The target was D-aminoacyl-tRNA deacylase from Ruegeria pomeroyi, an enzyme that removes D-amino acids from mischarged tRNAs. The site comprised a β-strand near its C-terminus and the surrounding surface, and the starting design was a 66-residue minibinder.

Target sequence: MRALIQRVSHASVTVDGVVVGQTGPGLLVLVCAMAGDGEAQADQLAAKIARLRIFKDEAGKMNRSVLDIGGAALVVSQFTLAADTRSGNRPGFSSAAPPAEGERIYEYFAAQLAAQGVPVETGRFGADMKVELLNDGPVTIWMDI

Starting binder sequence: GKMSLIIVYPNADKKKVEEKFADIGAKVEVEEDEDDVIVTVETEDPDLIANLIQLLMSGELSLSNS

Predicted complex (target, then binder):
């Protein structure tokens, strides 16, 4: 299960001119279920995201987790994280989970991140989403569980 | 400005991860956190970040068992 995470001061997702999810200081989590992913991968990913120390302490060192700062997360499905461009300029996505399985694991992941104690809002799976964010850094994180 | 890319390798060998990043040509810090190895790449070059993400997505920065 792949995640591309950005440290944000805020982020939002709009579908058809309506905000469907947003966050203040915390994380934008772009996530993709890969073929063969199950609940175990989602559990591990959620626990690691909640505990990753990427927020600055009083000394300016990255010693705080999203939990430590009382931050929140906006979770957005992004199947393009499965992109394979090795064969040419047109990416393939065959390693991503099928849409129904991808949606189930995505929803399970979001629930598990919330169960870690991180307030979670989500985008809309499969929709044409407009994502707005301010990356606070910039700081970008890659996880492939 | 400076940009940070952080890569989390679960249940990894620190030395094997260090070997993957030995010749990146940027400031690279490799740390252990419990069972994870965490790579921090700090650079002012956005092309390096984009290239690393492309390699991560293609699997070319995955740890080998051989």
């Amino acid at each position: 299960m792949r995640a591309l995470i950005q440290r944000v001061s805020h982020a939002s997702v709009t579908v058809d001119g309506v905000v469907v999810g947003q966050t203040g200081p915390g994380l934008l989590v772009l996530v993709c279920a890969m073929a063969g992913d199950g609940e175990a991968q989602a559990d591990q990913l959620a626990a690691k995201i909640a505990r990753l120390r990427i927020f600055k302490d009083e000394a300016g060192k990255m010693n705080r987790s999203v939990l430590d700062i009382g931050g929140a997360a906006l979770v957005v499905s992004q199947f393009t994280l499965a992109a394979d461009t090795r064969s040419g300029n047109r990416p393939g996505f065959s390693s991503a989970a099928p849409p129904a399985e991808g949606e189930r694991i995505y929803e399970y992941f979001a629930a598990q991140l919330a169960a870690q104690g991180v307030p979670v809002e989500t985008g809309r799976f499969g929709a044409d989403m407009k994502v707005e964010l301010l990356n606070d850094g910039p700081v970008t994180i890659w996880m492939d569980i | 400005g400076k940009m940070s890319l952080i890569i989390v390798y679960p249940n990894a060998d620190k030395k094997k991860v260090e070997e993957k990043f030995a010749d990146i040509g940027a400031k690279v810090e490799v740390e252990e956190d419990e069972d994870d190895v965490i790579v921090t790449v700090e650079t002012e070059d956005p092309d390096l970040i984009a290239n690393l993400i492309q390699l991560l997505m293609s699997g070319e920065l995955s740890l080998s068992n051989s």

At the start, the binder's first strand ran along target P138 to M143, forming backbone hydrogen bonds with P138, T140 and W142. Its second helix met target R2, R86 and W142, while binder D33 and D36 formed salt bridges with target R53 and K48, respectively. All structures and binding changes were computed with a model, not measured.

The first mutant carried S4T, in the first strand, where serine made backbone hydrogen bonds with target P138 and T140. The predicted outcome for binding was an improvement, and this mutant became the working design. Threonine kept those bonds and also packed against target V139. Its extra methyl group probably supplied that contact, and its β-branched shape may have favored the strand conformation.

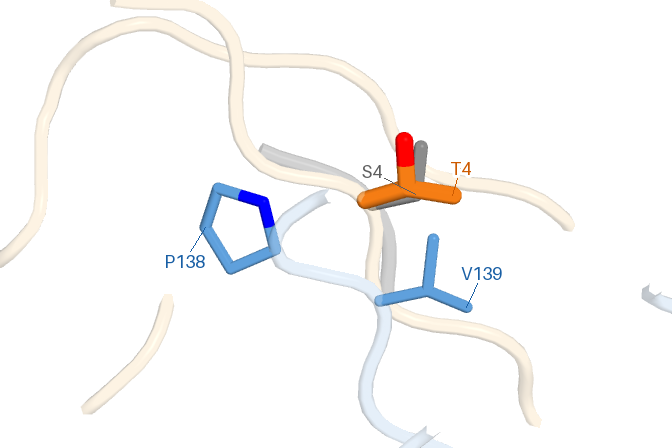
The S4T swap beside target P138 and V139, with the old side chain in gray, the new one in orange and target residues in blue. Each close-up shows one of several predicted models, with close polar atoms joined by dashes; the text goes by what most predictions agree on, which may be fewer bonds.

The next mutant combined K2I, T4I and Q54L. Binder K2 grazed target G137 and P138, T4 lay against target V139, and Q54 had no steady partner. Taken as a whole, the variant was predicted to bind about as tightly as the working design, and it was not kept. I2 and I4 reproduced the old contacts, L54 brushed target T85, and binder E34 gained a salt bridge with target R51. Isoleucine, also β-branched, appeared able to stand in for threonine.

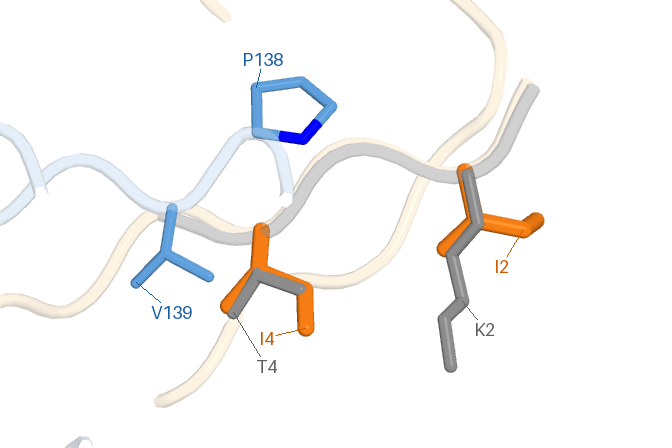
T4I and K2I, with target P138 and V139.

K2W was then paired with M57Y. Binder K2 lay at the fringe of the site, whereas M57, in the second helix, rested on target W142 and made a backbone hydrogen bond to target R2. Under these swaps, computed affinity went down sharply. The binder could no longer be placed reliably, so no contacts could show which aromatic ring was responsible.

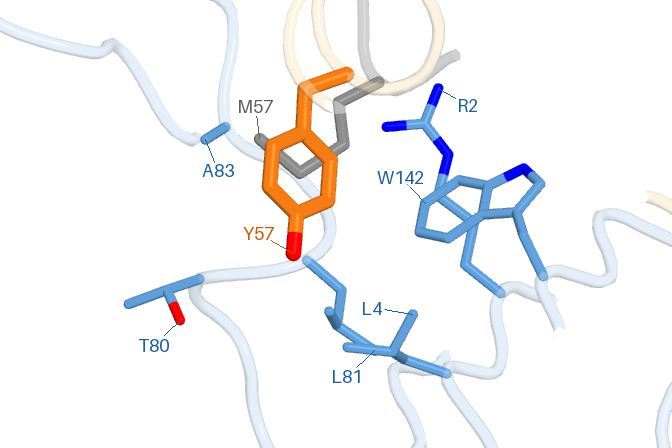
M57Y among target R2, L4, T80, L81, A83 and W142.

Another mutant carried V8I and L56F. Binder V8 packed against target L52 and M143 and paired with the backbone of target W142, which binder L56 also touched. For this variant, predicted binding deteriorated severely, and no dependable bound arrangement emerged. Both swaps enlarged side chains already in contact with the target, so crowding at either was plausible.

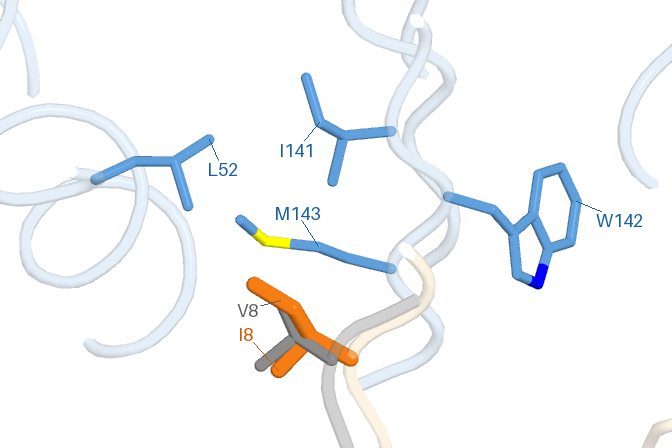
V8I beside target L52, I141, W142 and M143.

M57F was tried alone, replacing the methionine that lay on target W142. Carrying it, the binder was expected to attach far less firmly. The model found no convincing placement, suggesting that a rigid ring could not fit where the flexible methionine had. Tyrosine may have met the same difficulty earlier.

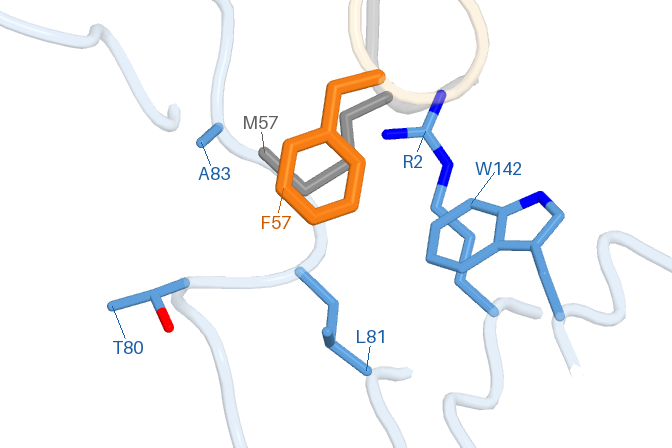
M57F with target R2, T80, L81, A83 and W142.

I38G and L56M altered a third-strand residue that skimmed target L52 and the helix residue resting on target W142. As far as modelled binding went, the pair was highly detrimental, leaving the complex undefined. Glycine may have destabilized the binder's sheet, or methionine may have packed less well than leucine, but the effects were not separated.

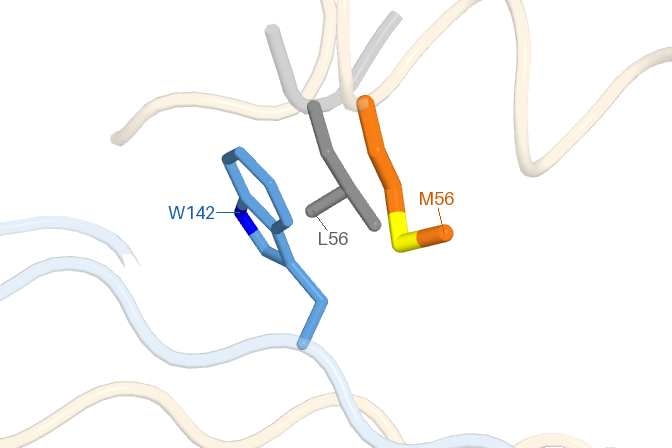
L56M next to target W142.

Three swaps were made together: I6N, D33W and D36W. Binder I6 paired with the backbone of target T140 and W142 and touched I141, while the aspartates formed salt bridges with target R53 and K48. The predicted outcome was a steep decline, with no trustworthy pose. A polar amide had replaced a hydrophobic contact and bulky rings had replaced complementary charges, any of which could have been costly.

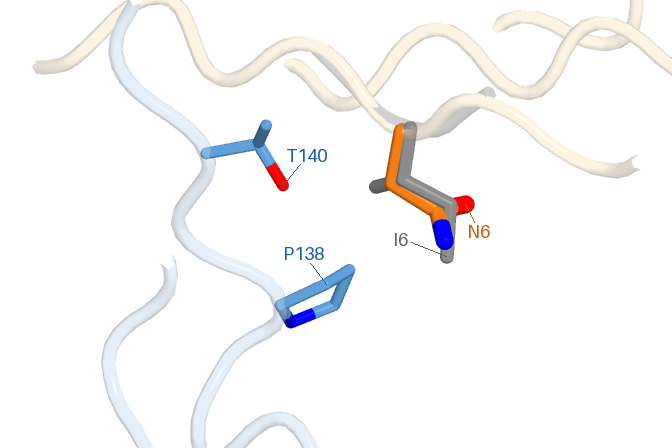
I6N near target P138 and T140, with the old binder laid onto the new pose.

M57L exchanged the methionine that contacted target R2 and W142 for a branched residue of similar size. Taken alone, it was predicted to give much weaker binding than the working design. Leucine packed against target L81 and W142, but the hydrogen bond to R2 disappeared, as did the contact between binder S58 and target R86. Binder P10 newly touched target D144. Hydrophobicity was apparently insufficient at position 57, where branching may have displaced the end of the helix.

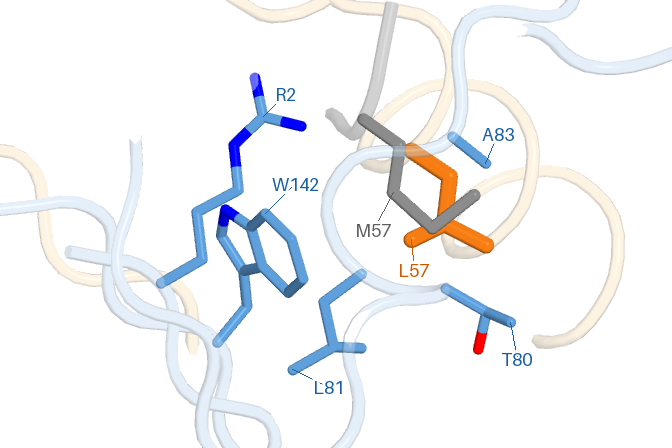
M57L amid target R2, T80, L81, A83 and W142.

I7L was combined with M57F, changing a strand residue and a helix residue that both leaned on target W142. Under this pair, modelled affinity fell steeply, and the binder's position became uncertain. M57F had done as much alone, so the result showed only that I7L did not rescue it.

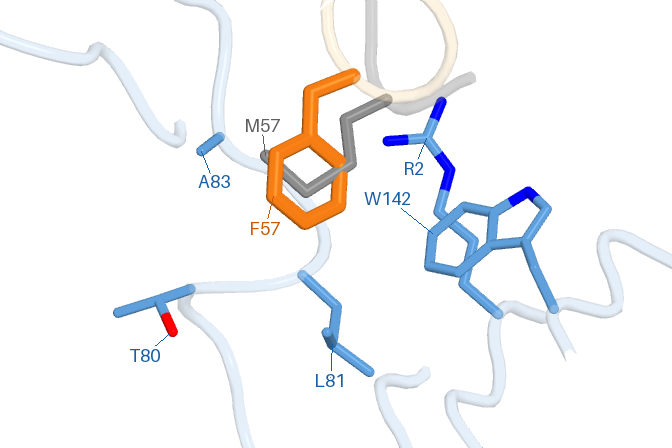
M57F in the double mutant, with target R2, L81, A83 and W142.

D36S and M57E replaced the aspartate paired with target K48 and the methionine on target W142. For this variant, computed binding deteriorated. S36 hydrogen-bonded to target K48, which also gained packing from binder V8 and salt bridges from binder D33 and D35. E57 retained the contacts with target R2 and W142. The contacts therefore did not readily explain the loss, although partly burying a carboxylate at position 57 could have contributed.

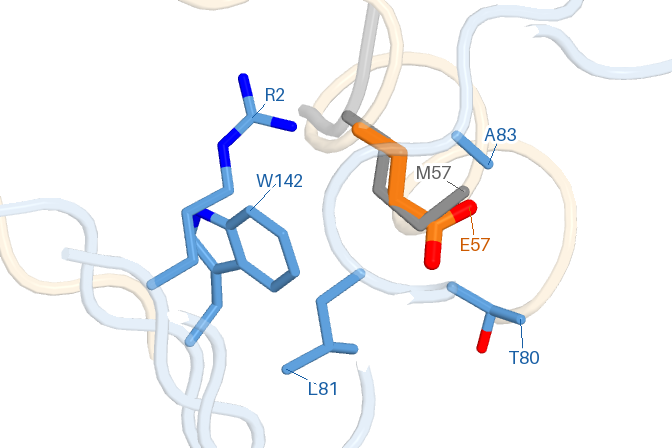
M57E beside target R2, T80, L81, A83 and W142.

M3D, T4R and M57P changed residues that packed against target P138, V139 and W142, respectively. Carrying all three, the binder was predicted to attach much less firmly, and it had no reliable docking position. Proline could have distorted the helix, and the new charges could have disturbed nonpolar packing along the strand.

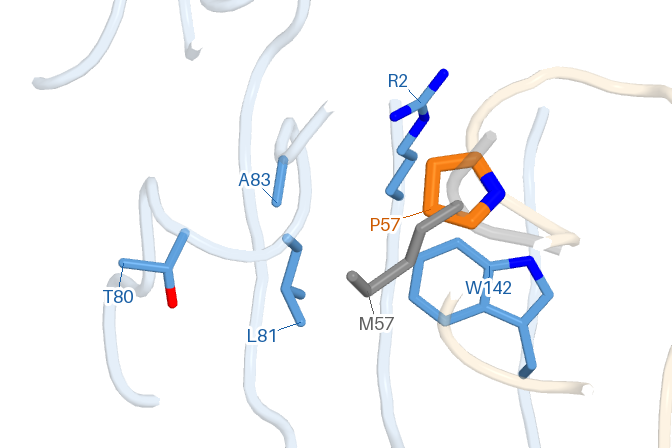
M57P with target R2, T80, L81, A83 and W142.

M57K put lysine in place of the methionine touching target R2 and W142. For predicted binding, the swap was beneficial, and it joined S4T in the working design. Lysine preserved both contacts and added packing against target L81, while binder Q54 gained a hydrogen bond to target T85. Leucine had also reached L81, so that contact alone was an unlikely explanation. More probably, lysine's long, unbranched chain fitted without disturbing the helix, and its charged tip could remain solvated.

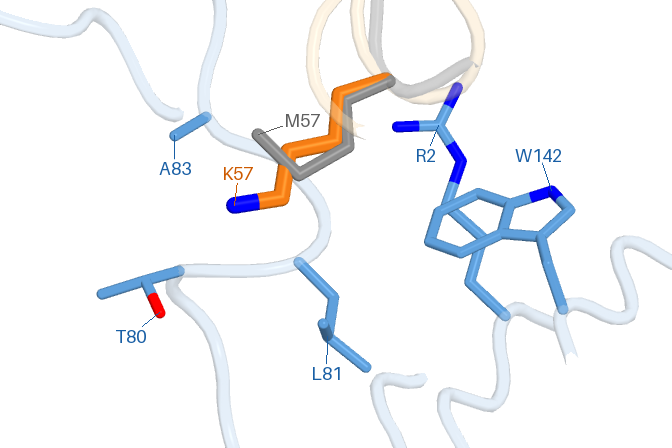
M57K among target R2, T80, L81, A83 and W142.

V8I and E60R were introduced next. Binder V8 lay against target L52 and M143, and E60, in a loop, formed a salt bridge with target R86. The computed outcome was essentially no change, and neither swap was retained. I8 kept its backbone pairing and the M143 contact but lost L52, while R60 packed against R86 despite their like charges. The salt bridge thus seemed dispensable, and L56F became the likelier cause of the earlier loss with V8I.

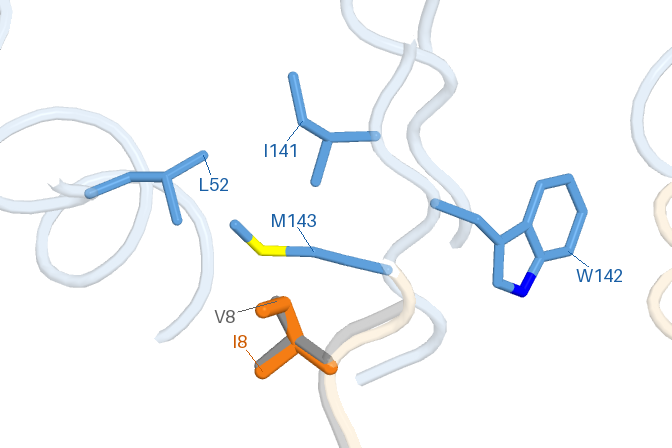
V8I with target L52, I141, W142 and M143.

A further mutant carried T4R, L48F and E60R. Binder T4 paired with the target strand and touched V139, L48 in the second helix had no steady target contact, and E60 faced target R86. Taken together, the swaps were predicted to leave binding far weaker than in the working design, and no credible complex was obtained. E60R had been tolerated alongside V8I, which pointed to T4R at the interface or L48F within the binder.

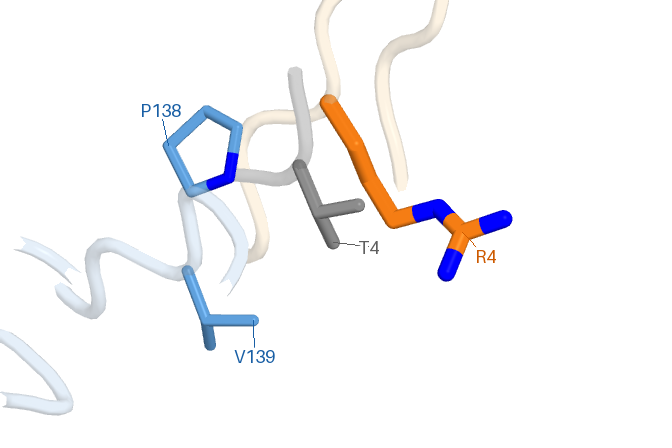
T4R next to target P138 and V139.

I6V shortened a strand residue that now packed against both M62 and I141 of the target. Under this swap, predicted affinity held roughly steady, and the working design kept I6. Valine maintained the backbone bonds and the I141 contact but lost M62, while binder D36 and K57 gained packing against target K48 and A83, respectively. Either β-branched hydrophobic residue seemed adequate here.

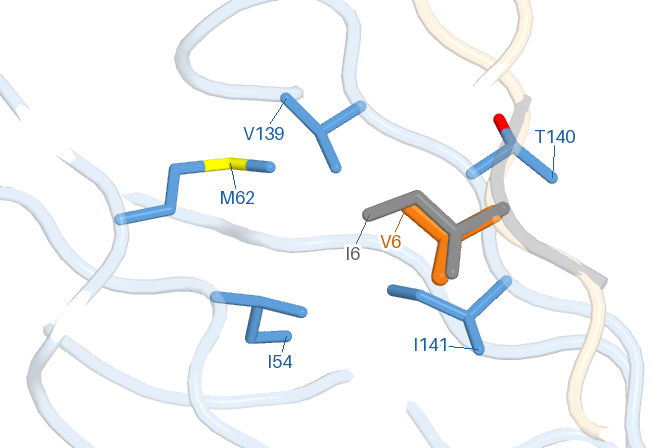
I6V among target I54, M62, V139, T140 and I141.

K2I and M3H altered the binder's N-terminus, where K2 lightly touched target G137 and P138 and M3 rested on P138. For this variant, modelled binding improved, and both swaps entered the working design. The new residues made the same contacts as the old, leaving the gain unexplained. A histidine ring can stack favorably on proline, and K2I had appeared in a neutral mutant, but neither swap was tested alone.

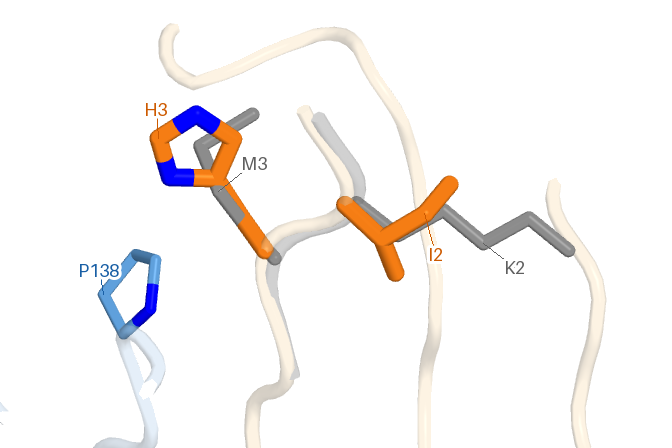
M3H and K2I beside target P138.

N11G, Q54L and K57I followed. Binder N11 lay in a loop without a steady partner, Q54 grazed target T85, and K57 contacted target R2, L81 and W142. Carrying these swaps, the binder was expected to attach less firmly. I57 kept R2 and W142 but traded L81 for target A83, and L54 lost T85. New packing of binder I6 against target I54, and of binder P10 and D36 against target K48, did not compensate. Branching at position 57 was a plausible cause, though it was not isolated.

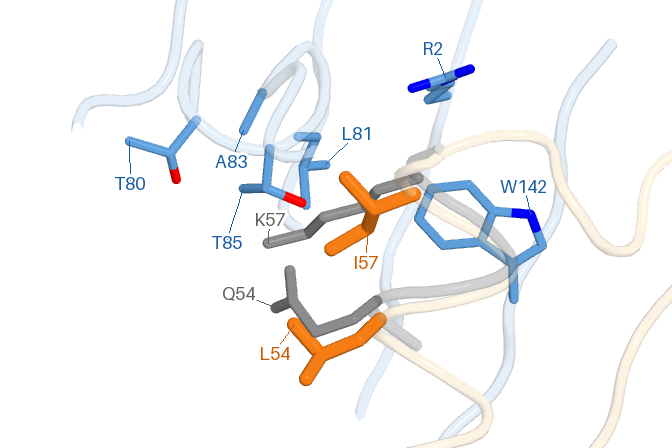
K57I and Q54L with target R2, L81, A83, T85 and W142.

K57I was also paired with I53A. Binder I53, one helical turn from K57 and its contacts with target L81 and W142, just reached target L4 and T140. In terms of predicted binding, the combination was strongly detrimental. A53 had no steady target contact and I57 again shifted to target A83, although binder I7 gained packing against target W142, and binder P10 and D36 against target K48. The larger loss than in the preceding mutant hinted that the bulk of I53 helped seat the helix.

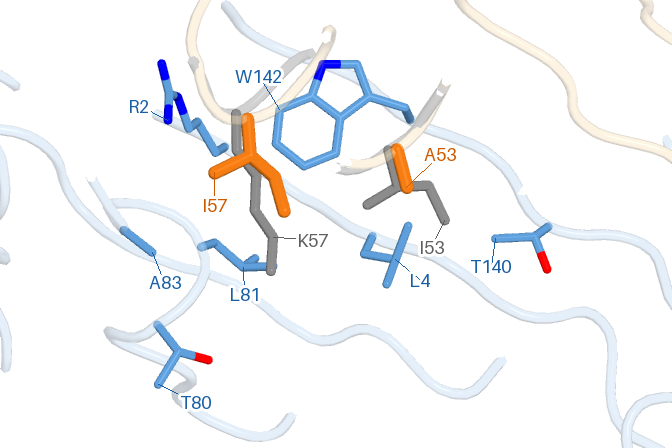
K57I and I53A with target R2, L4, L81, A83, T140 and W142.

N11G, E32K and S62H were made together, at two loop positions and one in the second strand, none in steady contact with the target. The predicted outcome was an improvement, and all three were kept. The new residues likewise had no steady partners, but binder P10, adjacent to G11, now packed against target K48. Glycine may have let the loop adjust, yet the same contact had appeared in weaker mutants, so the source of the gain remained unclear.

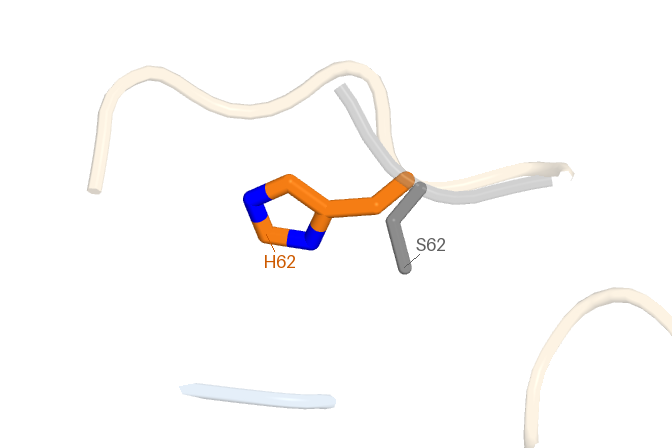
S62H, with no target residue close enough to be drawn.

This last mutant was the best design overall. It carried K2I, M3H, S4T, N11G, E32K, M57K and S62H, had a confidently modelled interface, and was predicted to bind far better than the starting design.

Final binder sequence: GIHTLIIVYPGADKKKVEEKFADIGAKVEVEKDEDDVIVTVETEDPDLIANLIQLLKSGELHLSNS

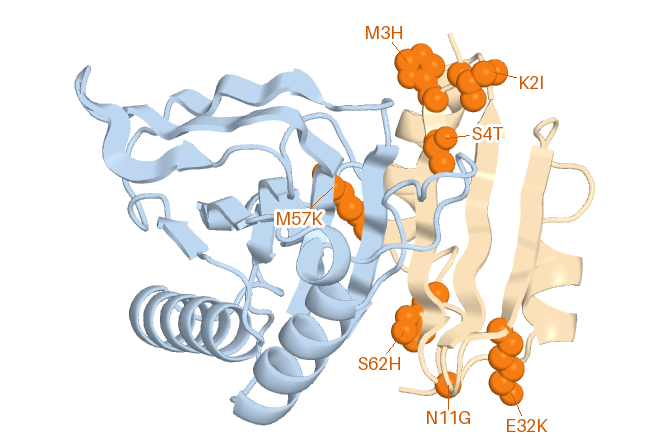
The final complex, with the target in pale blue, the binder in pale orange and side chains that differ from the start as orange spheres.

Overall, the predictions favored a binder strand whose positions 4, 6 and 8 paired with the backbone of target P138, T140 and W142 and carried β-branched side chains. Threonine at 4 covered target V139, isoleucine or valine at 6 met target I141, and valine at 8 met target L52 and M143. Binder H3 on target P138 and L5 on target T140 extended this surface, while binder P10 and the acidic D36 engaged target K48. On the helix, the predictions favored keeping I53 and L56 and placing a long, flexible, unbranched residue at 57, preferably lysine, against target L81 and W142.

The clearest residues to avoid were phenylalanine and leucine at binder position 57, each of which sharply lowered predicted binding alone. Tyrosine, proline, glutamate and isoleucine there were disfavored too, though tested only in combinations. The same caveat applied to charged residues at binder positions 3 and 4, asparagine at 6, tryptophan at 33 and 36, replacement of L56, and truncation of I38 or I53.